# Shaping a Minibinder for a Bdellovibrio Response Regulatory Domain

The target was a response regulatory domain-containing protein from Bdellovibrio sp. CG11_big_fil_rev_8_21_14_0_20_39_38: MRLLLIDDNSEILSALKDYCLSMNLASFITTANSGREALGFCSSQDFDGIICDFEMPELDGITVFILMKEMLLKMPPFIIFSGNVEIAKHMAQEKNLDIHALINKPHFEQLTDALKDIKSQKGMKD

The starting design was a 65-residue minibinder: NIMSSRARRAVRVLAKRLERVESGDEESKAPISAETLLLLLADFAKMFGFDSVEELIEYVKEAEQ

Predicted starting complex, target first:
Amino acid sequence: MRLLLIDDNSEILSALKDYCLSMNLASFITTANSGREALGFCSSQDFDGIICDFEMPELDGITVFILMKEMLLKMPPFIIFSGNVEIAKHMAQEKNLDIHALINKPHFEQLTDALKDIKSQKGMKD
Amino acid sequence: NIMSSRARRAVRVLAKRLERVESGDEESKAPISAETLLLLLADFAKMFGFDSVEELIEYVKEAEQ
């Protein structure tokens, strides 16, 4: 499973990457330290799932989701993984966004469950 | 052709949003400032080796036939 991890904190990106690899949740990981960088990657690469922080400078995780959905013909499952998800949940509900999951940091077990759901829905065996 | 159809679509989406913001057109689900859209387009221009946002947008329009 190819993942894109988006967070403006490089220590969190490193921890997420290590976690996903150690749990065999991904075969290839791309990291982006901003929404702008992430949108650049999505213009040239396909991903099976996206894990995105909410609170980021310039482009928050909800805005990144909306832009990606406009830019991509097929939107991959998108997970918000943030230290405070309450605002993101409200925005997603208000705008009827089909975000796969919204998870509070540091609930890595919930993140694992969401990623396993994605693998199951795609029937991935690689 | 340096840019894939995927990358060209991304540029078209951003350019169209910029036009709507500059013309004072109505809301979208996630309003984005003209400044942020220009920064995104500049990122794409740099990524694909264009000297300016204008050159990038012109290239994408010409490829759209």

The site combined the target's helical stretches R36 to S43 and T63 to M71 with E58, L59, L72, L73 and K95. The binder covered it with two helices and a connecting loop. Every structure and outcome here was computed, and none was measured. Each candidate was built from the best design so far, the parent sequence, and compared with it.

## 1. S4A/A10P/R17Y/L40M

In the binder, S4 grazed target S43, A10 rested on target M71, and R17 lay against target L67 while forming a salt bridge with E70. Binder L40 sat among target R36, L39 and L59.

The candidate scored below the parent sequence. P10 and M40 kept the same partners, A4 had none, and Y17 traded the salt bridge for a hydrogen bond. Proline within a helix may have strained the backbone, though any of these edits could have contributed.

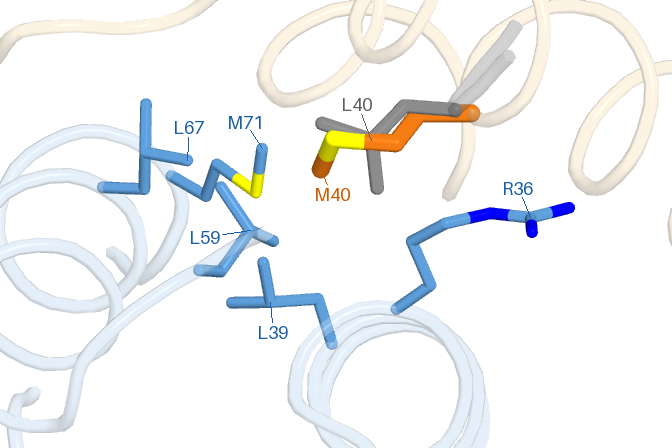
L40M near target R36, L39 and L59, with the old side chain gray, the new one orange and target residues blue. In every panel, a dashed line is a polar contact in that particular model; the description keeps to bonds found in a majority of the models.

## 2. R6E/A7Y/L40Q/M47I

Binder R6 hydrogen-bonded to the backbone of target C42 and Q45 and paired with D46. Binder A7 brushed target S43, L40 occupied its mostly greasy patch, and M47 covered target G40.

The predicted loss was large, and no reliable pose emerged. Glutamate could have repelled target D46, while glutamine would have put a polar group against leucines.

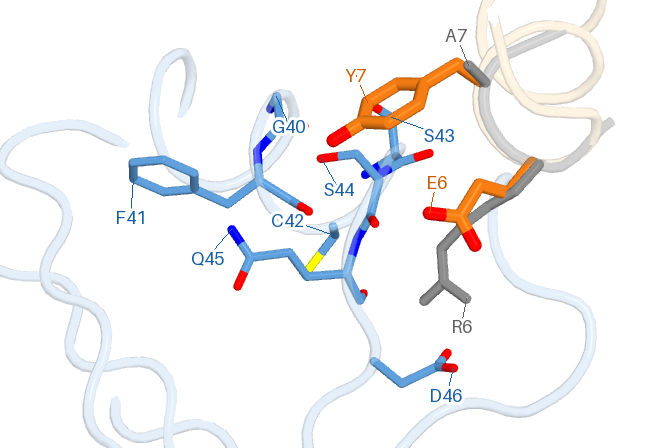
R6E/A7Y laid onto the parent's pose, near target C42, S43 and D46.

## 3. T36V/F48Y

On the second helix, binder T36 touched target L59, and F48 only just reached target S43.

Predicted binding was improved, and this became the parent sequence. V36 still met L59, now with a methyl replacing a hydroxyl, a sensible match for leucine. Y48 added a hydrogen bond to S43. Either edit, or both, could explain the gain.

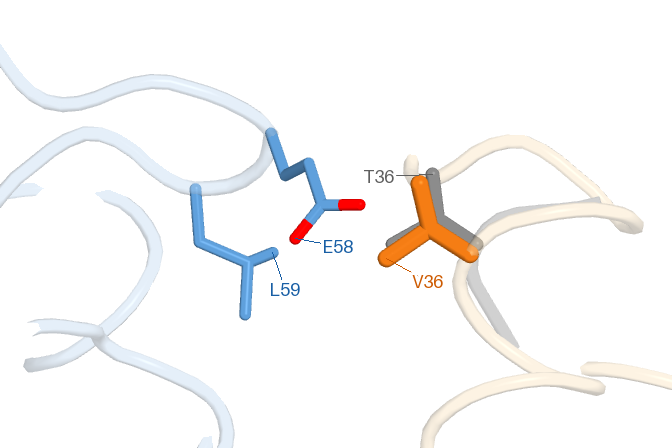
T36V beside target E58 and L59.

## 4. R6P/L40I

These edits replaced binder R6, with its polar links to target C42, Q45 and D46, and binder L40, nestled against target R36, L39 and L59.

The pair was computed to be unfavorable. P6 merely skimmed target S43, I40 no longer reached R36, and binder I32 lost target L59. Isoleucine branches closer to the backbone than leucine and may have fitted less well, though the arginine's bonds vanished too.

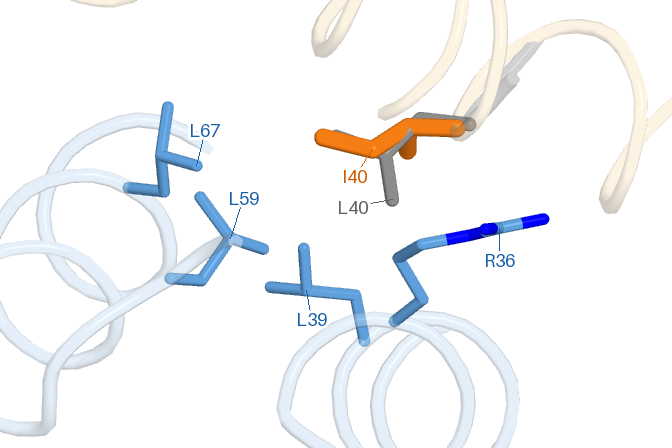
L40I with target R36, L39 and L59.

## 5. L39I/L40V

Binder L39 leaned on target R36, and its neighbor L40 spanned target R36, L39 and L59.

The result was a predicted loss. I39 retained R36, but V40 reached only target L39, and binder V13, R17 and I32 each lost a contact. Valine was probably too short to bridge the patch.

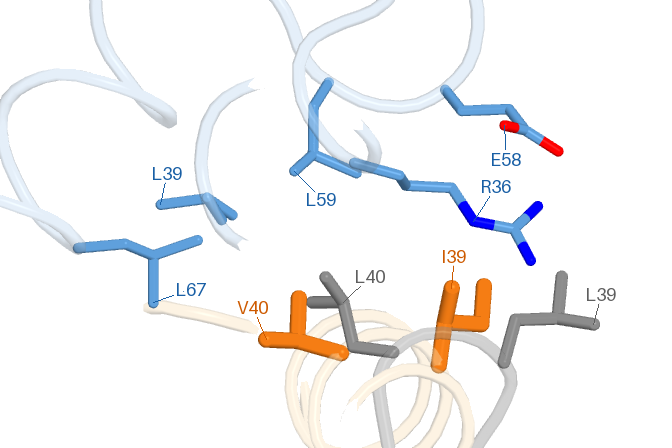
L39I/L40V near target R36, L39 and L59.

## 6. R6S/V36G/L39V/L40F

Here the edits took in binder R6, bonded around target D46, and binder V36, L39 and L40, which together covered target R36, L39 and L59.

This candidate scored far below the parent sequence and could not be placed with confidence. Glycine and valine removed hydrophobic surface and suit helices poorly, while phenylalanine may have crowded the patch.

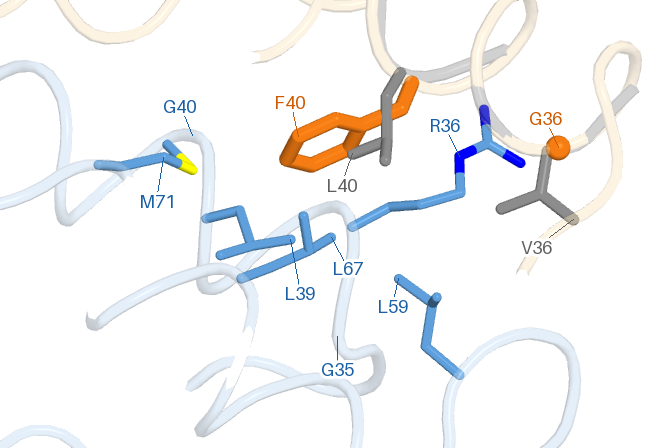
V36G/L40F overlaid on the parent's pose, with target R36, L39 and L59.

## 7. R6F/A10M/V36F/F44L

Binder R6 had paired with target D46, A10 had touched target M71, V36 target L59, and F44 target G40 and S43.

The combination was expected to reduce affinity sharply. With no dependable pose, the cause remained open, although the new aromatic rings may have been too bulky.

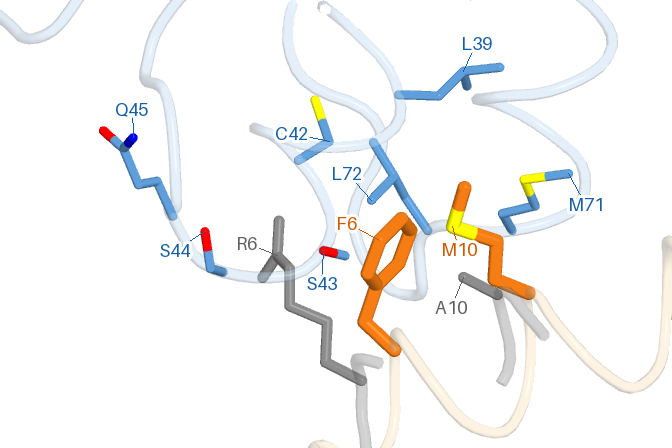
R6F/A10M near target C42, S43, M71 and L72.

## 8. R6Q/R9H/R17L/A30M

The binder's R6 and R17 formed salt bridges with target D46 and E70, while R9 bonded to the backbone of target M71 and lay along M71 and L73. Binder A30 touched target I66.

Predicted binding was greatly reduced. Yet Q6 and H9 both found backbone hydrogen bonds, and M30 reached target I66 and L67, although L17 hardly met L67. Shedding so much positive charge against an acidic target may have outweighed the new contacts.

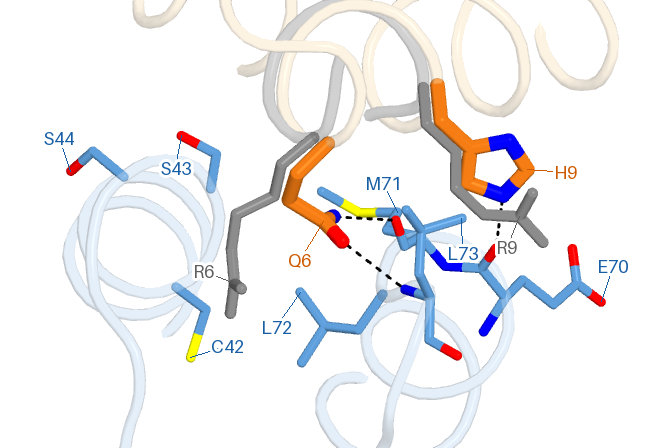
R6Q/R9H with target S43, E70, M71, L72 and L73.

## 9. L40F/F44L

This exchange swapped binder L40, against target R36, L39 and L59, with binder F44, over target G40 and S43.

A large predicted loss followed, with no trustworthy pose. The composition was unchanged, so placement presumably mattered: a rigid ring may not have fitted where leucine had.

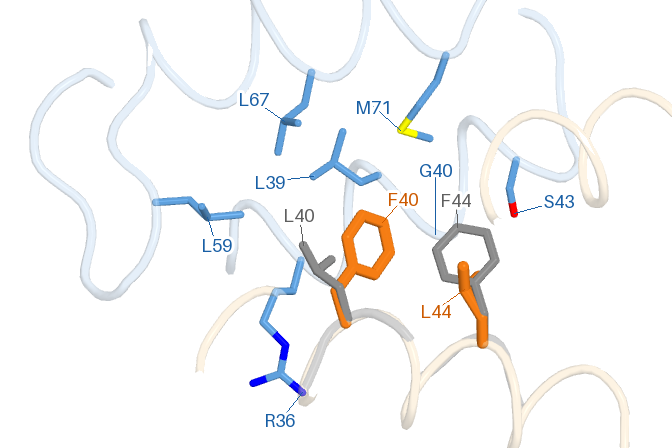
L40F/F44L near target R36, L39, G40, S43 and L59.

## 10. R6T/A10I/A30N/M47H

Before these edits, binder R6 engaged target C42, Q45 and D46, while A10, A30 and M47 rested on target M71, I66 and G40, respectively.

The set was computed to be strongly unfavorable, and its pose was uncertain. Branched residues in the first helix and polar groups at formerly nonpolar contacts were both plausible costs.

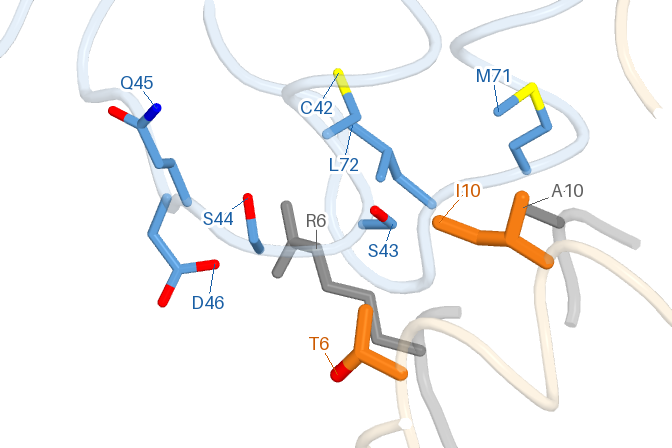
R6T/A10I beside target S43, D46 and M71.

## 11. S4T/R6P/A10L/K29I

Binder S4 grazed target S43, R6 held its polar network around target D46, and A10 touched only target M71. Binder K29 lay against target K95 and bonded to it through its own backbone.

The edits produced a predicted gain and were carried forward into a new parent sequence. T4 hydrogen-bonded to the backbone of target S43, and P6 settled against S43 and L72. L10 reached target L39, L67 and M71, while I29 met I66 and K95. Binder V36 also gained target E58.

Broader hydrophobic contact, and one less lysine beside K95, apparently outweighed the lost salt bridges of binder R6 and R17. Proline is also easily accommodated near the start of a helix. No edit was isolated, but R6 was evidently dispensable in this setting, which cast more suspicion on L40I in candidate 4.

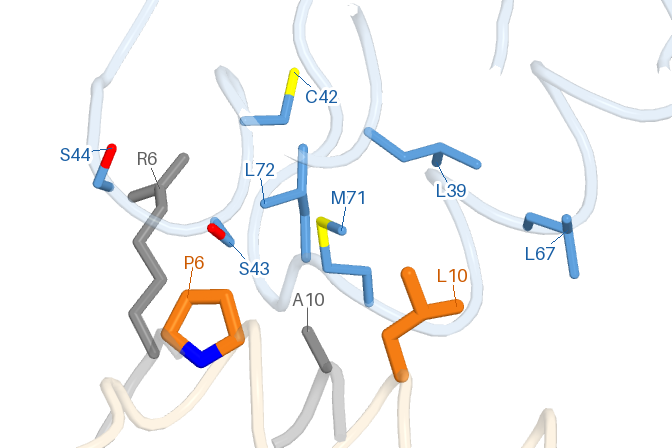
R6P/A10L with target L39, S43, L67, M71 and L72.

## 12. A7K/L14H/I29L/V36I

Binder A7 and L14 made glancing contact with target S43 and L67. Binder I29 touched target I66 and K95, and V36 met target E58 and L59.

Predicted binding was reduced severely, and no convincing pose remained to explain why. Histidine may have disturbed the binder's own packing, or the larger residues at 7 and 36 may have lacked room.

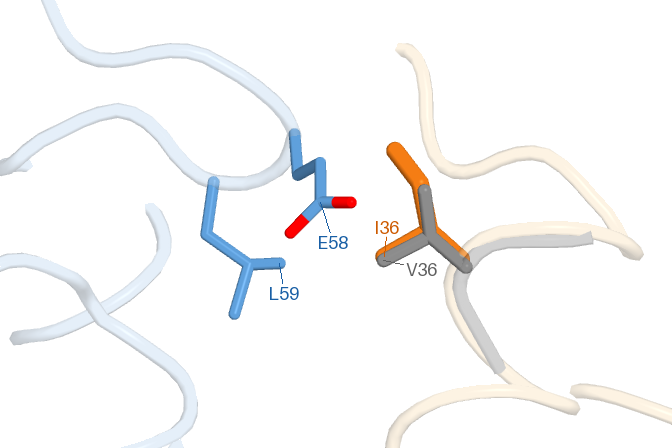
V36I laid onto the parent's pose, next to target E58 and L59.

## 13. F44L/M47Q

Binder F44 now rested on target S43, and M47 on target G40.

Predicted binding was essentially unchanged, so the parent sequence stayed. L44 scarcely touched S43, while Q47 hydrogen-bonded to S43 and the G40 backbone. Binder R17 regained its salt bridge, but L10 lost target L39 and L67, so gains and losses may have canceled. That F44L was tolerated here pointed toward L40F as the difficulty in candidate 9.

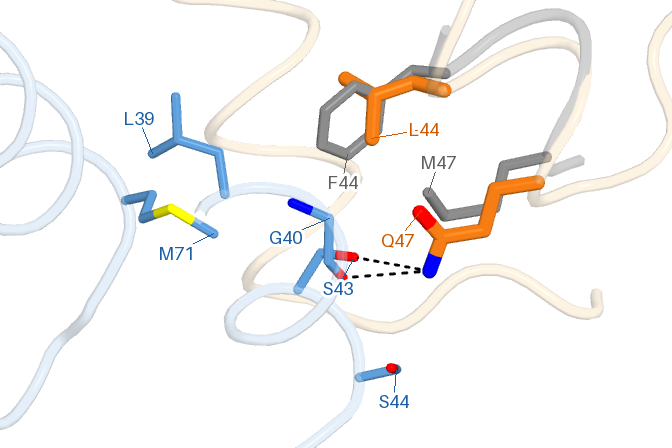
F44L/M47Q near target G40 and S43.

## 14. R9I/M47W

Binder R9 lay along target M71 and L73 and bonded to the M71 backbone, while binder M47 covered target G40.

These edits were expected to reduce affinity. I9 kept only a nonpolar contact with M71, W47 barely reached G40, and binder L40 lost target L59. Isoleucine probably lacked the reach and hydrogen-bonding tip that suited this spot, and tryptophan's bulk added no contact.

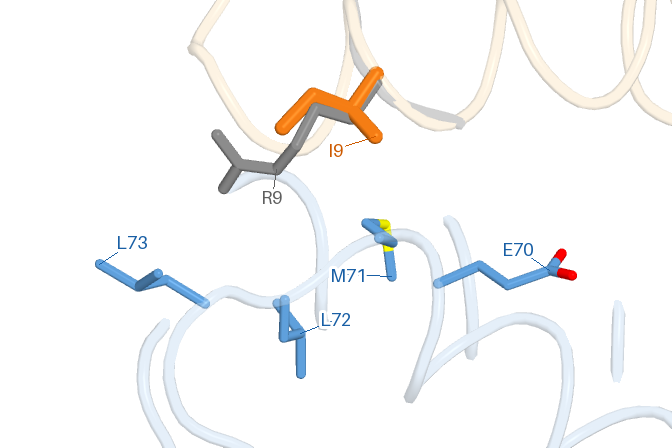
R9I with target E70, M71 and L73.

## 15. A30P/P31G

In the binder's loop, A30 touched target T63, whereas P31 had no lasting partner.

The candidate scored below the parent sequence. Both new residues only brushed the target, and binder L40 again lost target L59. Moving the proline and adding a flexible glycine may have reshaped the loop enough to shift the second helix.

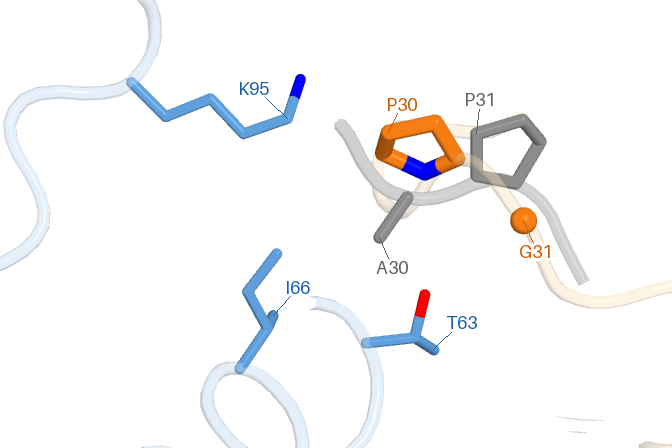
A30P/P31G near target T63, I66 and K95.

## 16. R17S/L39H

Binder R17 only skimmed target I66 and L67 in this parent sequence, and binder L39 leaned on target R36.

The computed effect was strongly unfavorable. S17 had no steady contact, while H39 kept R36 and added a hydrogen bond to target E58. Binder I29 shifted from target K95 to E70, and A30 lost target T63. These modest changes did not readily explain so large a predicted loss.

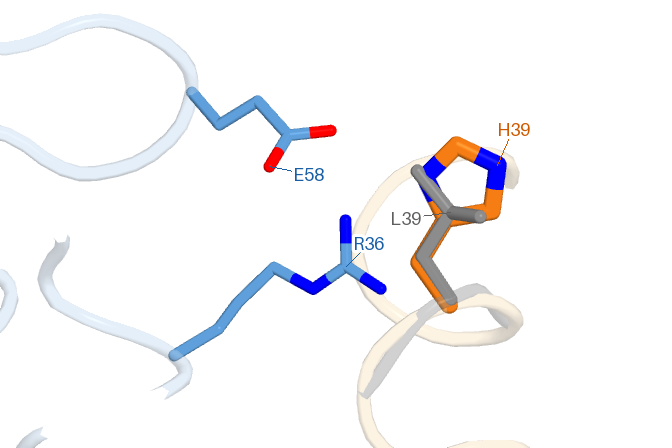
L39H beside target R36 and E58.

## What the target wanted

The best design was candidate 11, carrying S4T/R6P/A10L/K29I/T36V/F48Y. It scored far above the start, with a confidently predicted interface.

Its sequence was: NIMTSPARRLVRVLAKRLERVESGDEESIAPISAEVLLLLLADFAKMYGFDSVEELIEYVKEAEQ

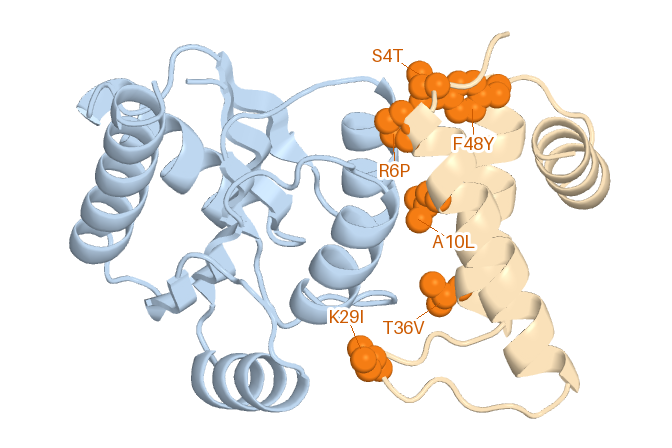
The final complex, with the target pale blue, the binder pale orange and side chains that differ from the start as orange spheres.

The predictions favored a center of medium-sized hydrophobic side chains: binder L10 against target L39, L67 and M71, and binder I29, I32, V36 and L40 across target I66, L67 and L59. Every candidate that replaced binder L40 showed a predicted loss, although that edit never came alone.

Around this center, they favored hydrogen bonds from binder T4 and Y48 to target S43, and the long reach of binder R9 to the target M71 backbone. Binder L39 and D43 flanked target R36, the latter through a salt bridge that no edit tested. Proline served at binder position 6, and positions 44 and 47 tolerated leucine and glutamine together.

The predictions argued against aromatic or polar replacements at binder position 40, moving the loop's proline, and stripping away arginines 9 and 17, with the caution that all came from combined edits. New hydrogen bonds did not ensure a predicted gain, and the favored designs kept the hydrophobic center closely fitted.